Sequence changes in a minibinder against an Ig-like domain-containing protein

The target is an Ig-like domain-containing protein from Actinomycetes.

Target sequence: MPGDPEPRYVLNRITPTEWVINDQRYPENDPRHLVACVYEYAETEVEVVWLRDLPLAIRYSDAYQVLEDVARMQDSSRATRPIAIPHLPPLLAT

Starting binder sequence: HLSAAERRRHIRQQLKYLAFRMRRFAEFLAKVARVALGEDDEEDEDGESGEAKLASLLKQAADRSRLLASTINLTLNIIINLINQ

Predicted starting complex, target first:
Amino acid sequence: MPGDPEPRYVLNRITPTEWVINDQRYPENDPRHLVACVYEYAETEVEVVWLRDLPLAIRYSDAYQVLEDVARMQDSSRATRPIAIPHLPPLLAT
Amino acid sequence: HLSAAERRRHIRQQLKYLAFRMRRFAEFLAKVARVALGEDDEEDEDGESGEAKLASLLKQAADRSRLLASTINLTLNIIINLINQ
Repeated sequence: MPGDPEPRYVLNRITPTEWVINDQRYPENDPRHLVACVYEYAETEVEVVWLRDLPLAIRYSDAYQVLEDVARMQDSSRATRPIAIPHLPPLLAT
Repeated sequence: HLSAAERRRHIRQQLKYLAFRMRRFAEFLAKVARVALGEDDEEDEDGESGEAKLASLLKQAADRSRLLASTINLTLNIIINLINQ
């Protein structure tokens, strides 16, 4: 939408099968700029190499789901609500 | 001011990133080699089609090599700056 704030995390495509997730809070020459590498090794199967220590899965169906989990993890770390397991739906929200 | 442990963690993660990028490029070169040997080409296509496919892959390899070299330089400079702290 026009006027939306810039997202903190972005998915940048390097090649047809490779992406990185960058943290826009830090400049490119800061070691904290890189969050993850994503590689599509088969149709609807990507593998993640985490460059930050995040308690997240290493296999996803596509790179955008990885980005979604990174953004969700940041929101959850600011809250005291229970964190959903990535492959299970949330039980309840308070 | 980063602690020594934090510097080592960042250095390790930067090297892990380089290893990822180099592994992906090596695997792409293995694909190019298979095409050059006719392993994955359809034998029913004429040789000009196979030559055009290989030429395209070699151009992609050159472009990716240039990008990878730039990435290596940036990443090594980050590591050097971390070491010099």

All structures and mutation effects described here come from computational prediction rather than measurement.

Does the pair Q14F and F20L, in the binder's first helix, strengthen or weaken the complex with the target? It is predicted to weaken it, so the starting design remains the baseline. Phe14 keeps contact with target Pro31 and adds Leu34 and Leu51. However, where Phe20 lies against target Cys37, Tyr39 and Val49, Leu20 reaches only Tyr39, and binder Lys16 loses its hydrogen bond to the target's Trp50 backbone. These losses may outweigh the gains, though the round cannot separate the mutations.

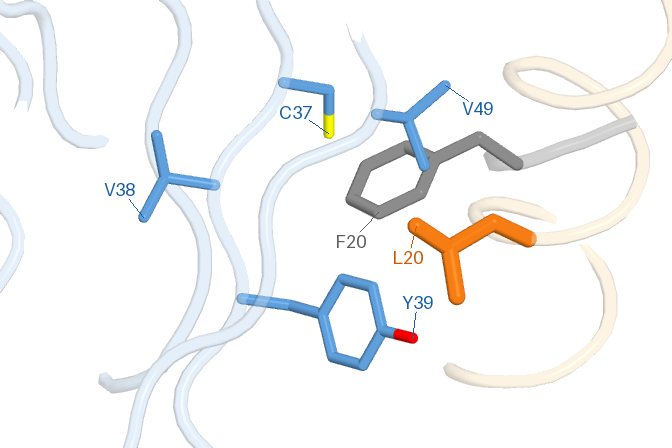
F20L beside target Cys37, Val38, Tyr39 and Val49, with the old side chain in gray, the new one in orange and target residues in blue. Each close-up shows one of several predicted models, with close polar atoms joined by dashes; the text goes by what most predictions agree on, which may be fewer bonds.

True or false: a variant with E42D and K59A would outperform the baseline in binding the target? True, it is predicted to, and both mutations are carried forward. E42D shortens an acidic side chain in a binder loop, and K59A removes a positive charge from the second helix. Neither position is in lasting contact with the target before or after, so the contacts do not explain the gain.

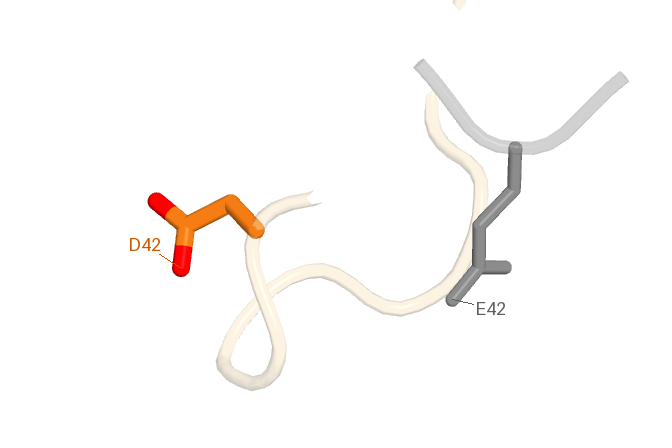
E42D, with the old binder laid onto the new pose and no target residue near enough to draw.

Do R24Y and L82Y together favor or disfavor binding? They strongly disfavor it in the prediction, and neither is kept. In the baseline, Arg24 on the first helix rests against target Glu18 and hydrogen-bonds to Tyr39, while Leu82 on the second helix touches target Pro31. The variant cannot be placed reliably on the target. Bulky rings may fit poorly at either site, but there are no dependable new contacts to judge by.

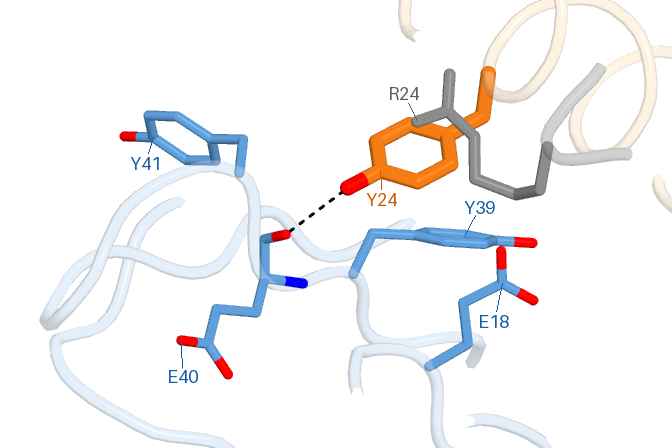
R24Y with target Glu18, Tyr39, Glu40 and Tyr41.

Does combining H10F and K16M in the first helix strengthen or weaken the complex? It greatly weakens the modelled complex, and the baseline stands. Phe10 keeps the histidine's contact with target Pro31 and adds Arg32. Met16 comes away from the target, whereas Lys16 lies along target Val49 and Leu51 and hydrogen-bonds to the Trp50 backbone. Methionine's side chain cannot donate that bond, which is a plausible cost, although the mutations are not tested apart here.

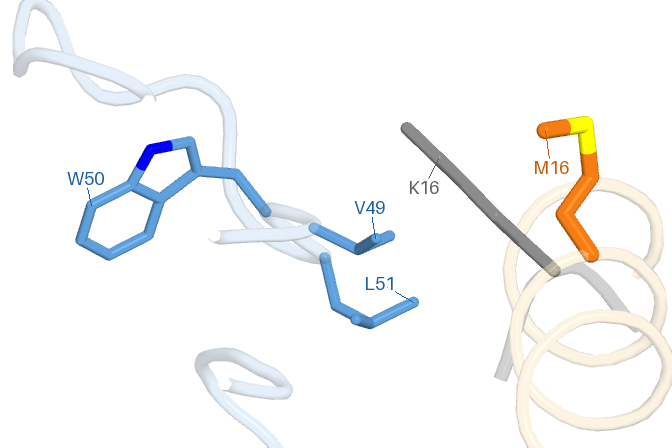
K16M with target Val49, Trp50 and Leu51.

True or false: the loop mutations L2F and D42E would give better binding than the baseline? True, according to the prediction, and this variant becomes the baseline. Leu2 has no settled contact, but Phe2 lies against Pro31 and Arg32 in a target loop. Aromatic rings often stack well on proline and arginine, making this a reasonable source of the gain. D42E restores the starting glutamate, still without target contact, and its share is unknown.

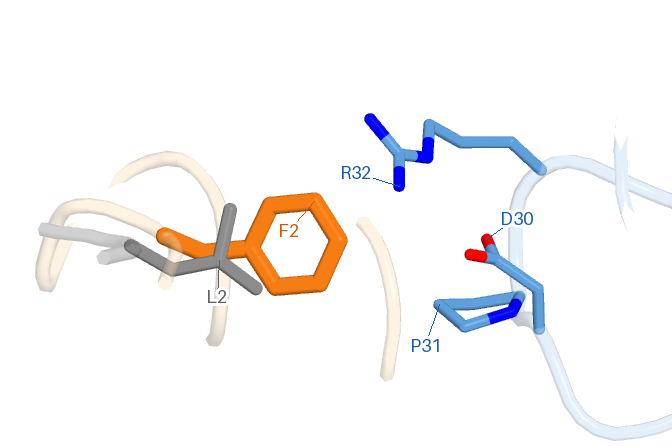
L2F with target Asp30, Pro31 and Arg32.

Is binding favored or disfavored by F2E with R24I? Predicted binding is strongly disfavored, so both are dropped. Glu2 gives up the ring's contacts with target Pro31 and Arg32. Ile24 still touches target Glu18 and Tyr39 but has neither arginine's charge nor its hydrogen bond to Tyr39. The salt bridge to Glu18 also passes from binder Arg64 to Arg21. With separate patches disturbed at once, either mutation could be responsible.

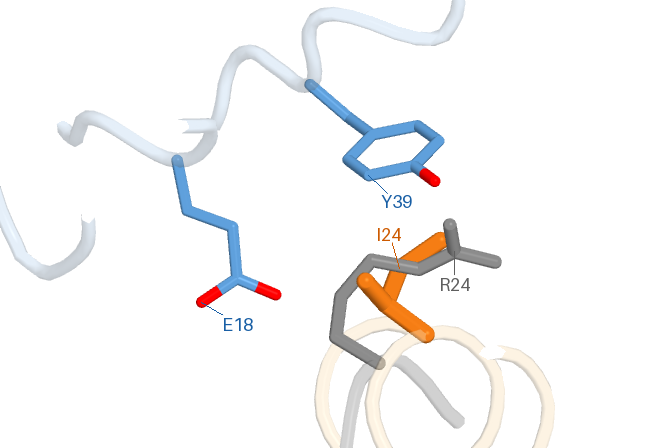
R24I with target Glu18 and Tyr39.

Do F2Y and H10V strengthen or weaken the complex? They are predicted to weaken it greatly and are not retained. Tyr2 and Val10 both still meet target Pro31, but position 2 loses target Arg32. Farther along the binder, Lys16 lets go of target Leu51 and the Trp50 backbone. The added hydroxyl or the branched valine may shift how the first helix sits, since the local changes alone seem small for such a drop.

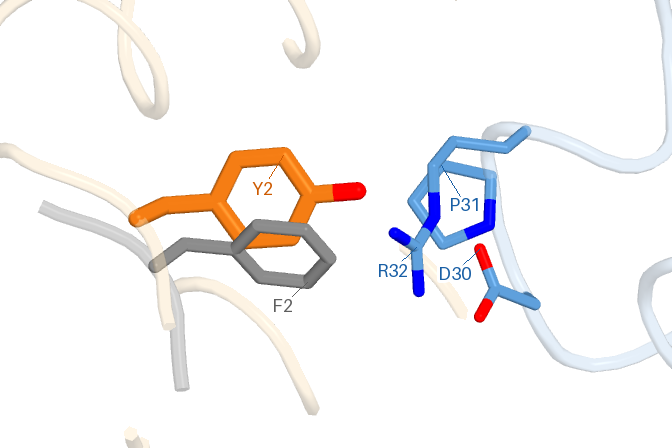
F2Y with target Asp30, Pro31 and Arg32.

True or false: the K16A and F20M variant would bind better than the baseline? False, it is expected to underperform, and the baseline is unchanged. Ala16 loses the lysine's contacts with target Val49, Trp50 and Leu51. Met20 retains target Tyr39 and Val49 but misses Cys37, and binder Tyr17 loses target Leu51. Thinner coverage of the target's strands probably contributes, with the blame not assignable to one mutation.

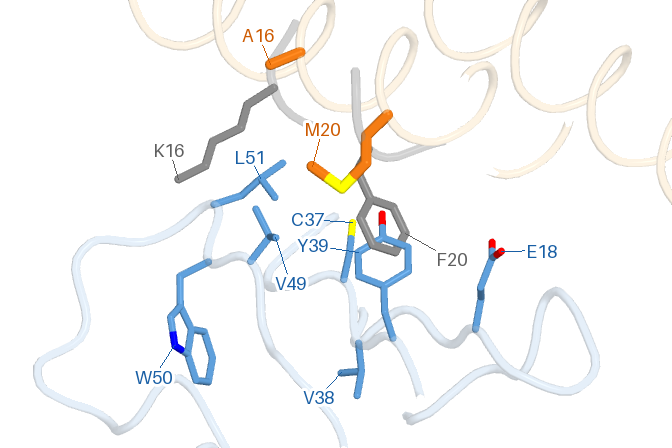
F20M and K16A with target residues including Cys37, Tyr39, Val49, Trp50 and Leu51.

Does R24E with E27D favor or disfavor binding? The pair heavily disfavors computed binding and is set aside. Glu24 still touches target Tyr39, but it puts a negative charge beside target Glu18, where arginine offers a positive one, so repulsion is a likely cause. Asp27, nearby on the first helix, loses a glancing contact with Tyr39, and binder Lys16 loses its hold on target Val49, Trp50 and Leu51.

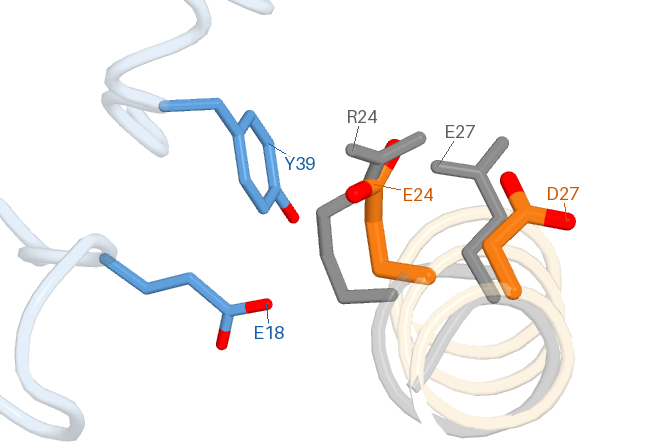
R24E and E27D with target Glu18 and Tyr39.

Does Q14I alone strengthen or weaken the complex? It weakens the predicted complex, so glutamine stays. In this baseline, Gln14 rests against target Pro31 and hydrogen-bonds to its backbone, while Ile14 only grazes target Pro31 and Leu34. Along with the earlier variant containing Q14F, this suggests that a hydrophobic side chain suits the position less well than flexible, polar glutamine.

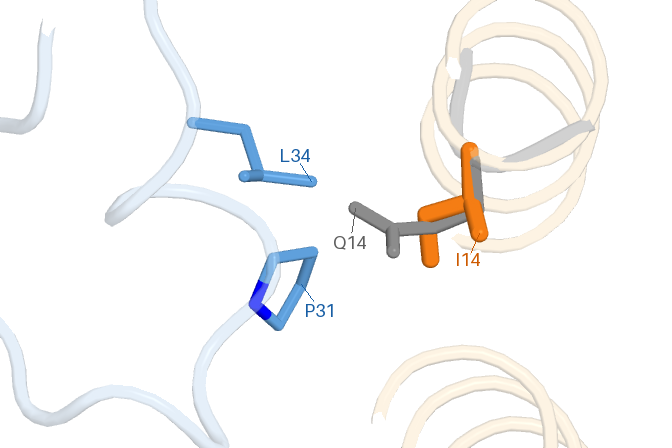
Q14I with target Pro31 and Leu34.

True or false: the F20W variant would outperform the baseline? True, its predicted binding is better, and it becomes the baseline. Trp20 keeps the phenylalanine's contacts with target Cys37, Tyr39 and Val49 and extends to Ile14, Glu18 and Val38. The larger ring system appears to cover the face of these strands more fully. The gain comes despite some losses, including binder Arg24's hydrogen bond to target Tyr39 and binder Leu74's contact with target Glu28.

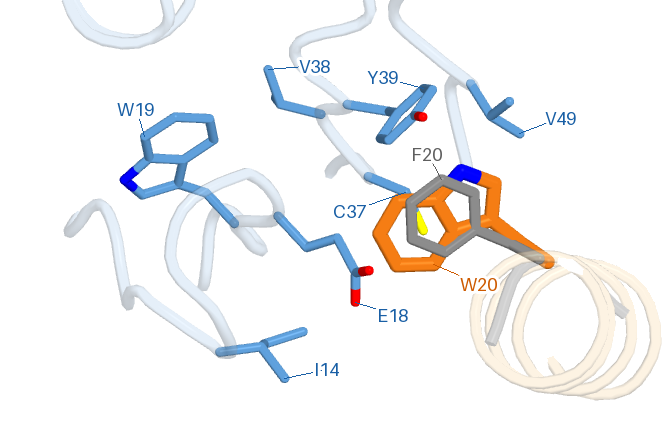
F20W with target residues including Ile14, Glu18, Cys37, Val38, Tyr39 and Val49.

Does W20L favor or disfavor binding? It disfavors modelled binding, and tryptophan is retained. Of the broad target patch under Trp20, Leu20 reaches only Val49, and binder Lys16 loses its bond to the target's Trp50 backbone. Because this is a single mutation, it gives good reason to infer that hydrophobic character is not enough here and that size and shape matter too.

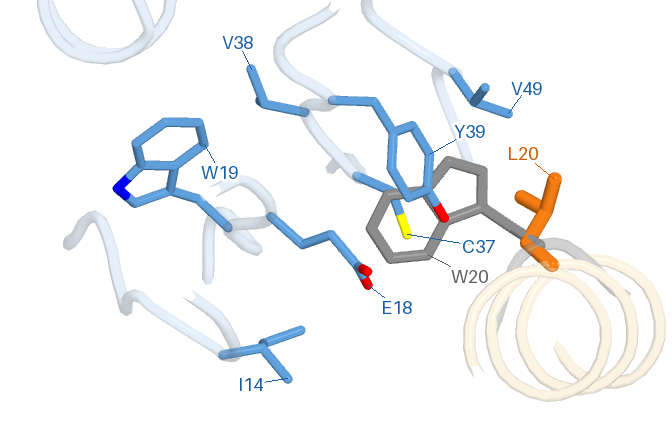
W20L with target residues including Ile14, Glu18, Cys37, Tyr39 and Val49.

Do V32I in the first helix and S56R in the second strengthen or weaken the complex? They do neither to any clear degree in the prediction, and the baseline stays. Neither position engages the target with its old or new side chain, which may be why the added bulk and charge are tolerated. Binder Leu74 regains contact with target Glu28 without evident benefit.

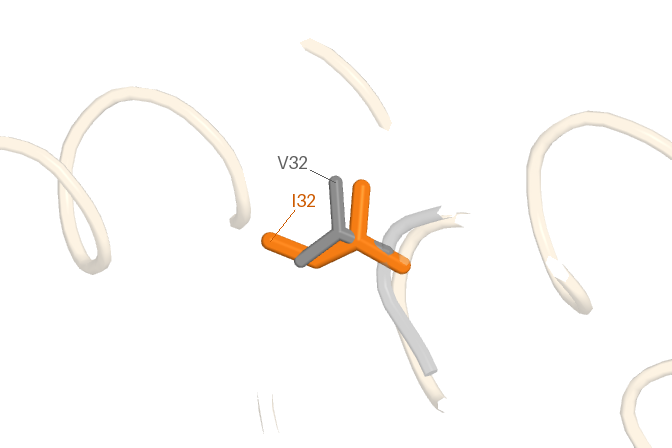
V32I, with no target residue near enough to draw.

True or false: R24I with R64L would improve on the baseline's binding? False, the variant is predicted to underperform, so both arginines remain. Ile24 keeps target Glu18 but loses Tyr39. On the second helix, Leu64 still touches target Thr15 but cannot form Arg64's salt bridge with Glu18. Binder Trp20 also loses target Val38 and Tyr39. Removing positive charge around Glu18 is a likely cost, though neither arginine's part is isolated.

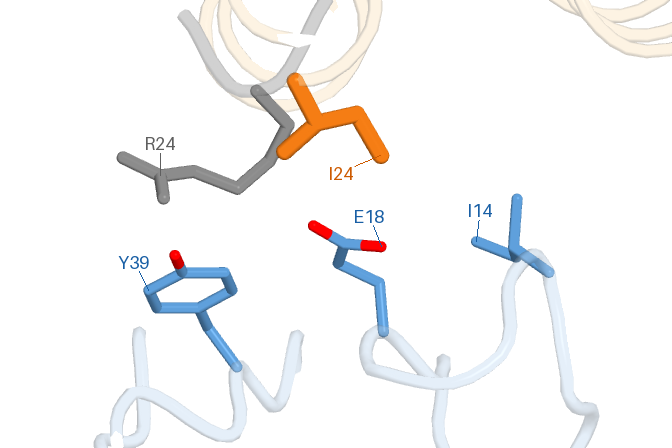
R24I with target Ile14, Glu18 and Tyr39.

Is binding favored or disfavored by Y17V in the first helix? It is disfavored in the prediction, and tyrosine is kept. Tyr17 spans target Leu34, Cys37 and Leu51, while the much shorter valine meets only Leu51. Its binder neighbors suffer too, with Lys16 losing target Val49 and the bond to Trp50. The ring seems both to cover a hydrophobic patch and to help seat this stretch of helix.

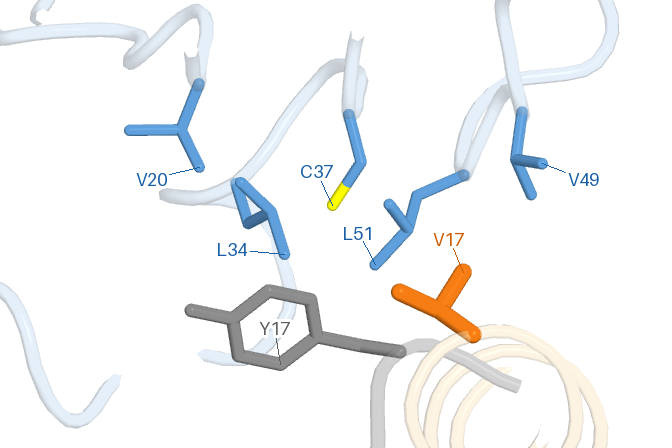
Y17V with target Val20, Leu34, Cys37, Val49 and Leu51.

Does pairing R9K with Q13I, both in the first helix, strengthen or weaken the complex? It does neither, with predicted binding about level, and the pair is not adopted. Lys9 forms a salt bridge with target Asp53, which Arg9 only brushes. Ile13 stays against target Leu51 but loses glutamine's hydrogen bond to that backbone, and binder Gln14 loses its bond to target Pro31. The gains and losses may cancel, or each may matter little.

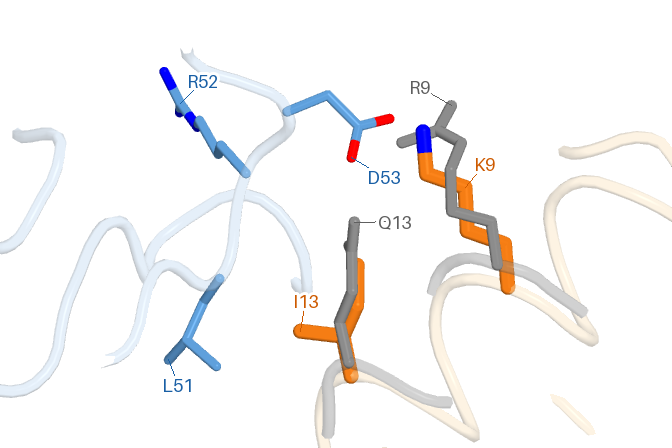
Q13I and R9K with target Leu51, Arg52 and Asp53.

True or false: H10F by itself would outperform the baseline? False, the two are predicted to roughly tie, and histidine stays. Phe10 adds target Arg32 to the existing Pro31 contact, while binder Gln14 loses its bond to Pro31. That bond thus seems dispensable and cannot readily explain the Q14I result. The tie also points to K16M as the likelier cause of the drop when it accompanies H10F, although the baselines differ.

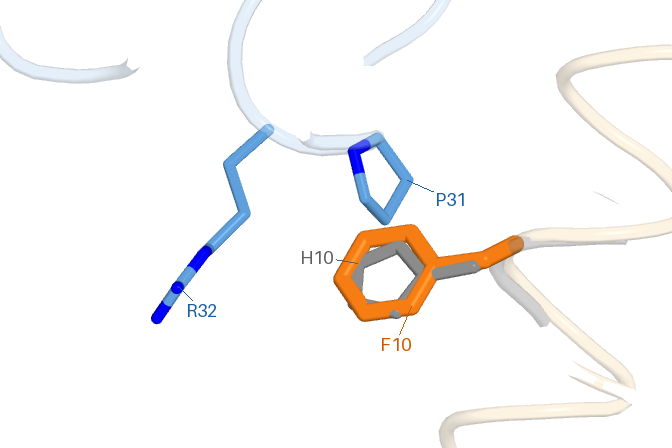
H10F with target Pro31 and Arg32.

Do F2L and W20Y together favor or disfavor binding? They disfavor predicted binding, and the baseline holds. Leu2 loses the ring's contacts with target Pro31 and Arg32. Tyr20 retains target Cys37 and Val49 but gives up Ile14, Glu18, Val38 and Tyr39. Both losses agree with earlier rounds, though their separate costs cannot be read from this pair.

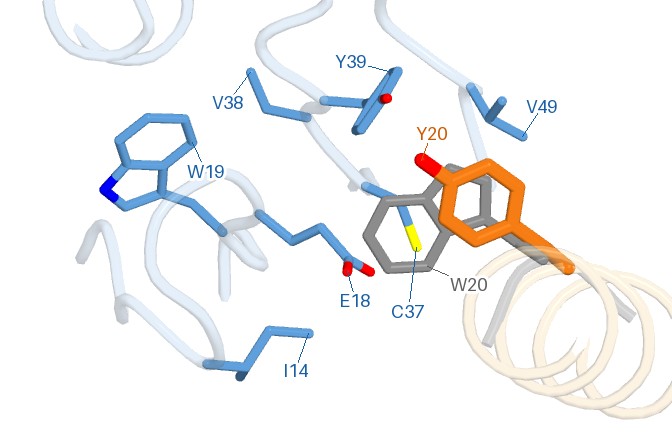
W20Y with target residues including Ile14, Glu18, Cys37, Val38, Tyr39 and Val49.

The best design overall differs from the start by L2F, F20W and K59A. It is predicted to bind far better than the starting design, and its interface is modelled with confidence.

Final binder sequence: HFSAAERRRHIRQQLKYLAWRMRRFAEFLAKVARVALGEDDEEDEDGESGEAKLASLLAQAADRSRLLASTINLTLNIIINLINQ

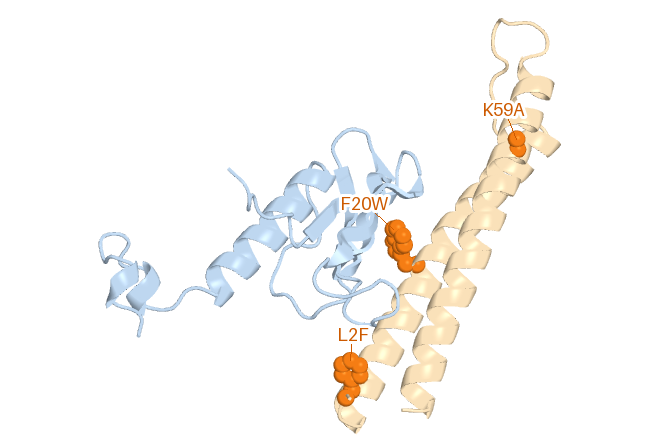
The whole final complex, with the target in pale blue, the binder in pale orange and the side chains changed by L2F, F20W and K59A as orange spheres.

The predictions favor a binder whose first helix lays large aromatic side chains across the target's strands. The clearest evidence is for tryptophan at binder position 20, covering target Ile14, Glu18, Cys37 through Tyr39, and Val49, and for tyrosine at position 17, against target Leu34, Cys37 and Leu51. Glutamine is also preferred to isoleucine at binder position 14. With less certainty, because the evidence comes from paired mutations, the predictions favor binder Phe2 against target Pro31 and Arg32, binder Lys16 reaching the target's Trp50 backbone, and binder Arg24 and Arg64 around target Glu18.

They argue against smaller side chains at binder positions 17 and 20, hydrophobic replacements at 14 and 16, exchanging Phe2, and removing or reversing the positive charge near target Glu18. Binder positions 9, 10, 13, 32 and 56 each accept at least one substitution with little predicted effect, while Ala59 comes from a favorable round that the contacts leave unexplained.